Engineer: How does a small protein grip a surface that mixes greasy side chains with acidic ones? The site is on the phage head closure protein from Anaerostipes hadrus, and the binder is a 93-residue minibinder.

Target: MSRTYDRPISIQRINETTETWEDAYKVHASINKTKADNQYLDAGSIRSKKNLTFEIRYFSDLEDISFNLQAYRIIYQGVPFSIEDYDDYMLQHRSVKILGVSY

Starting binder: SRVYRIELEDERARRAGFSAVLEVRVRPGRSRAVLIVNLSSEENARRVEERFRRYGVDAERSGSEVRISFRALLRVAVKTAERWIRYIAHFLQ

Folding the sequences together gives this model.
Amino acid sequence: MSRTYDRPISIQRINETTETWEDAYKVHASINKTKADNQYLDAGSIRSKKNLTFEIRYFSDLEDISFNLQAYRIIYQGVPFSIEDYDDYMLQHRSVKILGVSY
Amino acid sequence: SRVYRIELEDERARRAGFSAVLEVRVRPGRSRAVLIVNLSSEENARRVEERFRRYGVDAERSGSEVRISFRALLRVAVKTAERWIRYIAHFLQ
Repeated sequence: MSRTYDRPISIQRINETTETWEDAYKVHASINKTKADNQYLDAGSIRSKKNLTFEIRYFSDLEDISFNLQAYRIIYQGVPFSIEDYDDYMLQHRSVKILGVSY
Repeated sequence: SRVYRIELEDERARRAGFSAVLEVRVRPGRSRAVLIVNLSSEENARRVEERFRRYGVDAERSGSEVRISFRALLRVAVKTAERWIRYIAHFLQ
């Protein structure tokens, strides 16, 4: 099955001087929920903690994220997700899976 | 606060000739972590130090050892260290 990157997300970077989050990249992702929701797609309430895997096409600026996970976060549907993992499958620079956990 | 030492076994690291230990000082919120990488040569250590510094990561070399300092939640620190070990192994090929 081909991968569909259809969900807009924003990747933000912290401005350490002002201590505010700024948009760094706007990309489209394929988003997968953690297990246990096969029968029902969540209505997008993010107030409970959720683990989402954001898969995006690789681009070279993503390398900074892989070295500085704690300086970045993802905004999806207005809700911030902290980045807990970054996976460039076998370092092939094709697609990247980013594990996001809501606040 | 306590400091935990975690030896990170990795087949790719063994093939590339280095070993690594993660030290974590646990704190409320983000912990302070140091990935200590023992490489096979000073040349390889310099290459690793330079690469990490290029991305703004606090890396310091002493001989053939590189200490990479960062802050993260404990579970993220471990995952980051494991990912960096795989990256370093690939980088040195």

Analyst: It has to cover nonpolar surface without stranding charges away from water. Initially, binder F52, Y55, V57, W84 and Y87 surround target F67, while binder helix 3 runs past target E84 and D85. All structures and binding changes here are computed, not measured.

Engineer: Does Y55H + K79R make a better or a worse binder?

Analyst: A better one, as predicted, and it becomes the running best. In helix 2, H55 keeps tyrosine's contacts with target E63, F67 and N68, and now hydrogen-bonds to target D64. In helix 3, R79 rests against target D85 as lysine does, but adds a salt bridge to target E84. Either new polar contact could be responsible.

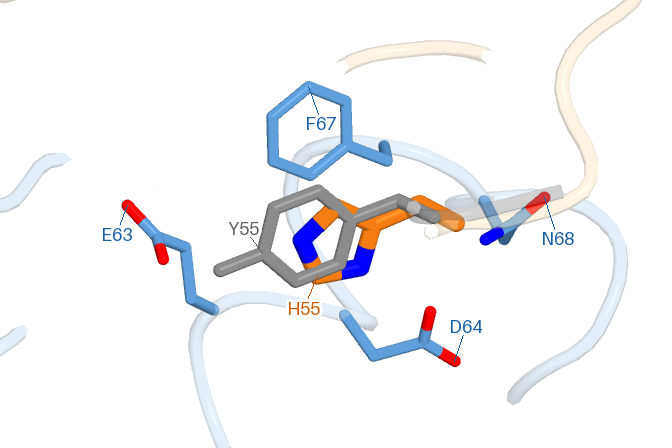
Y55H near target E63, D64, F67 and N68, with the old side chain gray, the new one orange and the target blue. Dashes in these pictures mark polar contacts in a single prediction; a bond that most other predictions lack is treated as absent in the text.

Engineer: How would you categorise R75H + R79A for affinity?

Analyst: Strongly affinity-reducing in the prediction. Both helix 3 arginines form salt bridges with target E84, and neither replacement keeps a steady contact. Shorter, largely uncharged side chains probably cannot serve that acid.

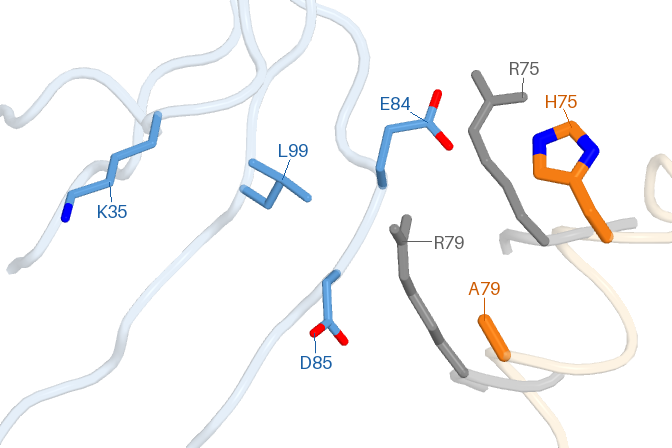
R75H + R79A, with target K35, E84, D85 and L99.

Engineer: Up, down or flat after R51L + Y87I?

Analyst: Predicted binding is up, and both substitutions carry forward. In helix 3, I87 meets target F67 as tyrosine does. In helix 2, R51 only grazes F67, and L51 has no steady contact. The binder shifts, so its loop residue R30 leaves target Q70 for I14 and a salt bridge with E16, while its H55 loses the backbone hydrogen bond to target N68. The local contacts alone don't explain the improvement.

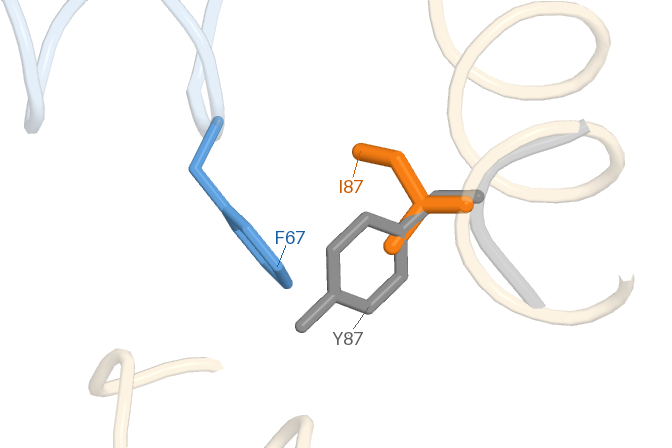
Y87I beside target F67, with the old binder overlaid on the new pose.

Engineer: Is H55M + R75L an upgrade or a downgrade?

Analyst: A large predicted downgrade, with no reliable placement on the target. Methionine replaces a ring lying against target F67, and leucine cannot reproduce the salt bridge to target E84. Their separate costs are unknown.

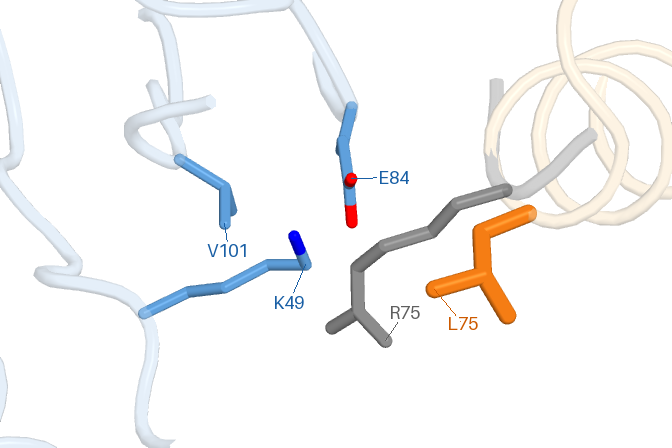
R75L overlaid on the earlier pose, with target K49, E84 and V101.

Engineer: Would you label R83A + R86G a gain, a loss or neutral?

Analyst: A heavy predicted loss, and the binding position becomes uncertain. In the running best, R83 hydrogen-bonds to the backbone of target S66 and Y86, and R86 pairs with target D85. Alanine and glycine offer neither interaction, and glycine may also loosen helix 3.

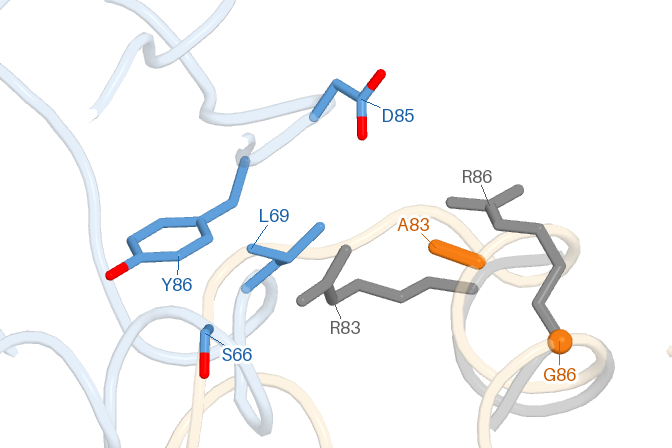
R83A + R86G overlaid on the earlier pose, with target S66, L69, D85 and Y86.

Engineer: Is the binder better or worse with L73Y + R79E + R86K?

Analyst: Far worse by prediction, with no dependable pose. Loop residue L73 contacts target Y103, and tyrosine is bulkier. Lysine preserves the charge that R86 offers target D85, but E79 would set an acid against target E84. Repulsion is plausible, though this trial doesn't isolate it.

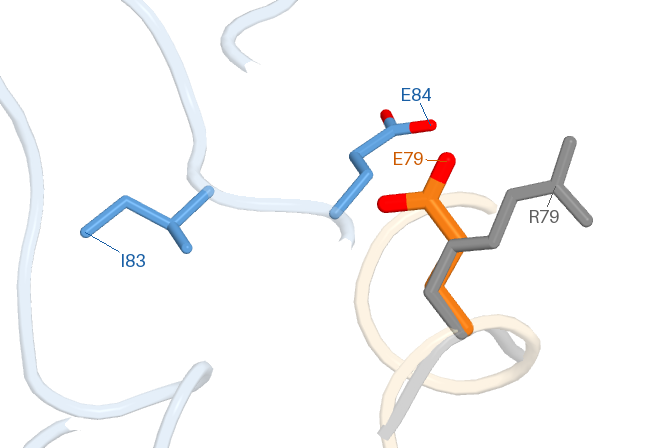
R79E overlaid on the earlier pose, with target I83 and E84.

Engineer: Which affinity category fits R75I + R79H?

Analyst: Sharply affinity-reducing, as modelled, and no convincing complex emerges. Both salt-bridge partners of target E84 are gone again. Isoleucine has no charge, and histidine is usually neutral, which suggests this acid needs positive partners.

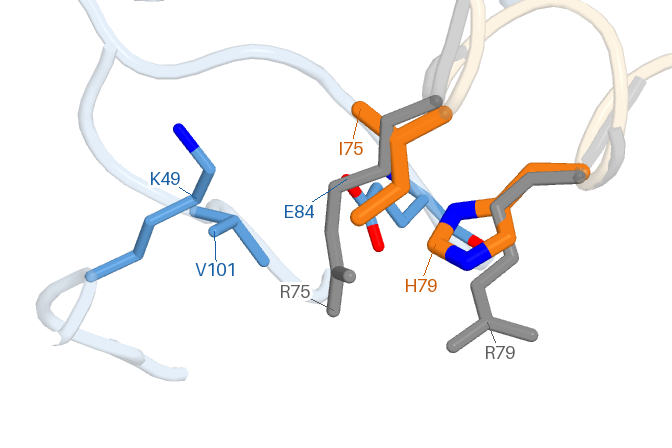
R75I + R79H overlaid on the earlier pose, with target K49, E84 and V101.

Engineer: Which way does binding move with F52R + R79Q?

Analyst: Far down in the prediction, without a trustworthy pose. Arginine puts a charge where helix 2 lays a phenyl ring against target F67. Glutamine can hydrogen-bond but cannot form a salt bridge with target E84. Both parts of the interface may suffer.

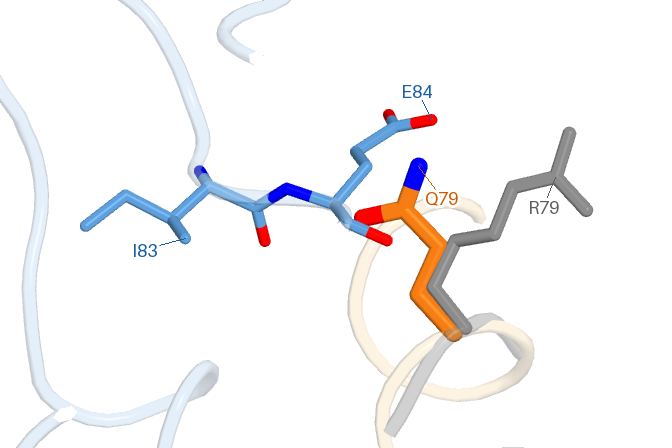
R79Q overlaid on the earlier pose, with target I83 and E84.

Engineer: And V57N + R71E, upgrade or downgrade?

Analyst: A major predicted downgrade. Loop residue 57 trades nonpolar contact with target F67 for a hydrogen bond to target N68. In strand 5, E71 loses arginine's salt bridge to target E19 and finds no steady partner. Binder H55 regains its bond to N68, but the added hydrogen bonds apparently don't compensate.

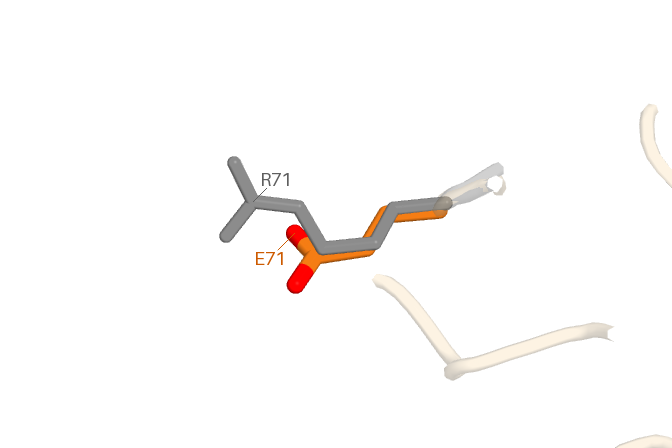
R71E, with the old binder overlaid on the new pose and no target residue close enough to draw.

Engineer: Gain, loss or neutral for H55W + R79H + W84G?

Analyst: A large computed loss, leaving the pose unresolved. Binder W84, in helix 3, touches target F67 and Q70 and hydrogen-bonds to the F67 backbone. Glycine removes that whole side chain, H79 gives up the charge facing target E84, and W55 may crowd F67.

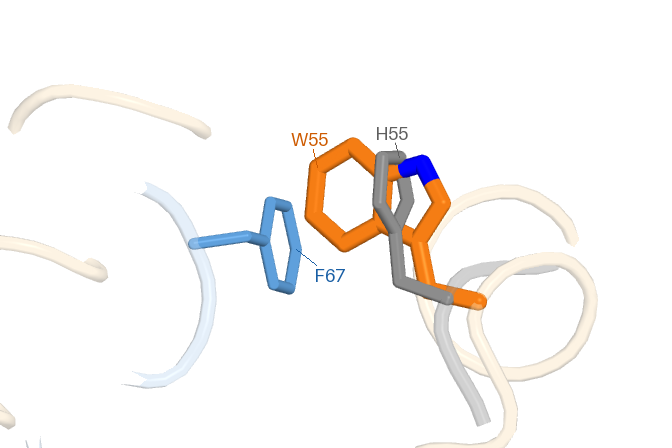
H55W overlaid on the earlier pose, with target F67.

Engineer: Does R30G + R75Y give a better binder or a worse one?

Analyst: A much worse one is predicted, with no credible docking. Glycine cannot retain R30's contacts with target I14 and E16, and tyrosine has no charge for target E84. Two salt bridges are removed together.

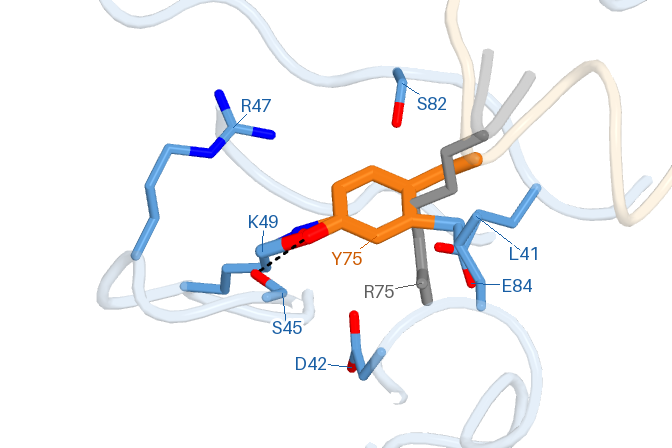
R75Y, with target L41, D42, S45, R47, K49, S82 and E84.

Engineer: How do you categorise R30D + R75L + R83L?

Analyst: As strongly affinity-reducing, in a prediction that again cannot place the binder. D30 would face target E16 with a like charge. The leucines can supply neither R75's bridge to target E84 nor R83's hydrogen bonds to the target backbone.

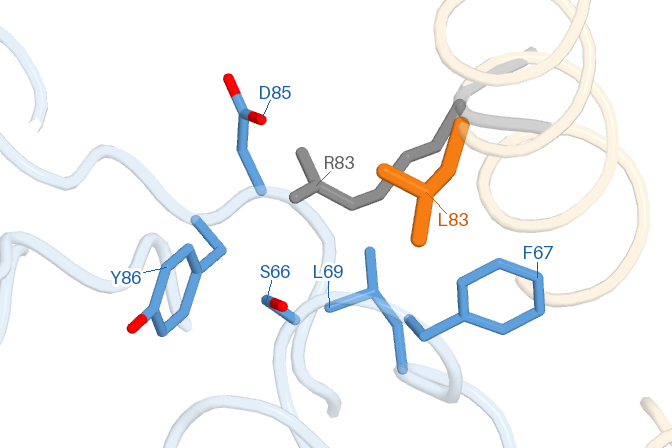
R83L overlaid on the earlier pose, with target S66, F67, L69, D85 and Y86.

Engineer: Is binding up, down or flat with H55Y + A72M + W84F?

Analyst: Up in the prediction, making this the running best. The restored Y55 lies against target E63, D64 and F67, with a backbone hydrogen bond to target N68. F84 keeps contact with F67 despite losing tryptophan's hydrogen bond, and M72, in strand 5, only brushes target L69 and Q70.

The pose shifts too. Binder R30 leaves target I14 and E16, V76 returns to target E84, and R83 gains a hydrogen bond to target S66. No single substitution can take the credit, and since position 55 improves in company in both directions, neither ring is shown to be superior.

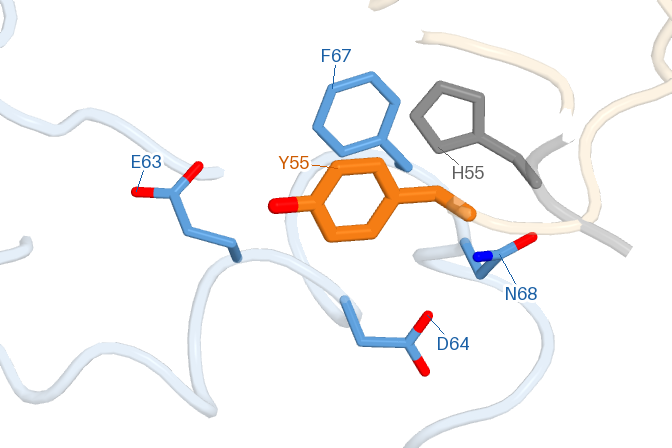
H55Y, with target E63, D64, F67 and N68.

Engineer: Does V76I + R86T count as an upgrade or a downgrade?

Analyst: A steep predicted downgrade. Within helix 3, I76 touches target E84 as valine does, and position 86 merely skims target L91 before and after. Binder R79 loses contact with target D85, but these small changes don't explain so large a drop.

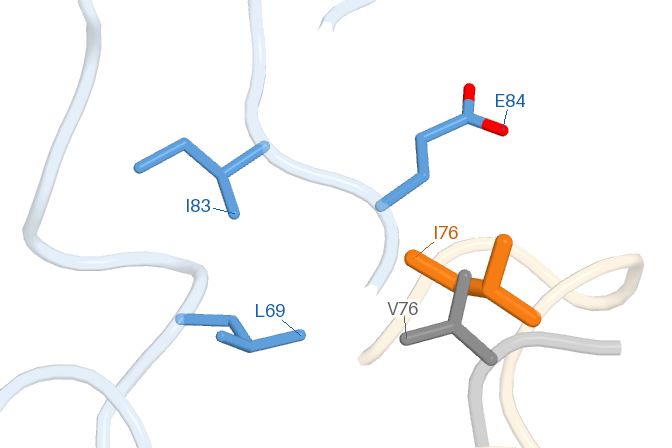
V76I, with target L69, I83 and E84.

Engineer: What label goes on Y55L + R83W?

Analyst: A large predicted loss, with no settled pose. Leucine lacks the broad ring that spans target E63, D64 and F67. R83 now hydrogen-bonds to target S66 and forms a salt bridge with D85, a combination that bulky, neutral tryptophan cannot reproduce.

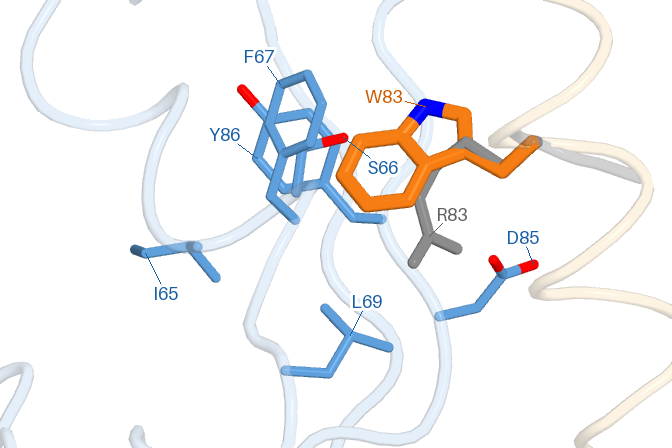
R83W overlaid on the earlier pose, with target I65, S66, F67, L69, D85 and Y86.

Engineer: Better or worse with R71A + R79Y?

Analyst: Much worse, as computed, and the placement is unreliable. R71 now scarcely reaches target Q70, whereas R79 bridges to target E84 and touches D85. Losing R79 looks the likelier cause, although the other trial replacing R71 also fares poorly.

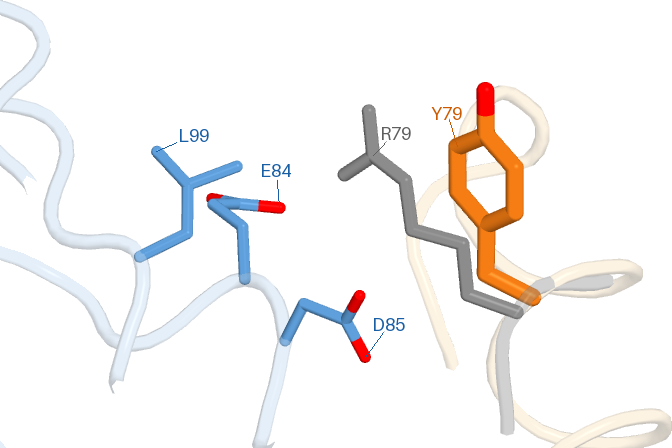
R79Y, with target E84, D85 and L99.

Engineer: Which design is best overall?

Analyst: The one carrying R51L + A72M + K79R + W84F + Y87I, with position 55 back at tyrosine. It is predicted to bind far better than the start, and its modelled interface is confident.

Final binder: SRVYRIELEDERARRAGFSAVLEVRVRPGRSRAVLIVNLSSEENARRVEELFRRYGVDAERSGSEVRISFRMLLRVAVRTAERFIRIIAHFLQ

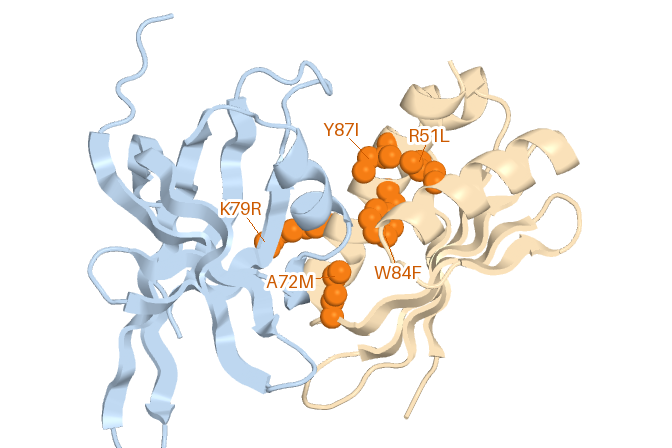
The whole final complex, with the target pale blue, the binder pale orange and side chains that differ from the start as orange spheres.

Engineer: So what does this target want from a binder?

Analyst: The predictions favor a nonpolar cradle for target F67, made of binder L51, F52, V57, F84 and I87, with tyrosine or histidine at 55. Beside it, they favor long, positive side chains on helix 3: R75 and R79 for target E84, and R83 for target S66 and D85. Binder R30, V76 and H90 add contacts with target Q70, E84 and L91, respectively.

Because substitutions come in groups, individual roles remain inferences. Still, the predictions argue against neutral or acidic replacements for those three arginines, against charged or small polar residues in the cradle, and against glycine in helix 3.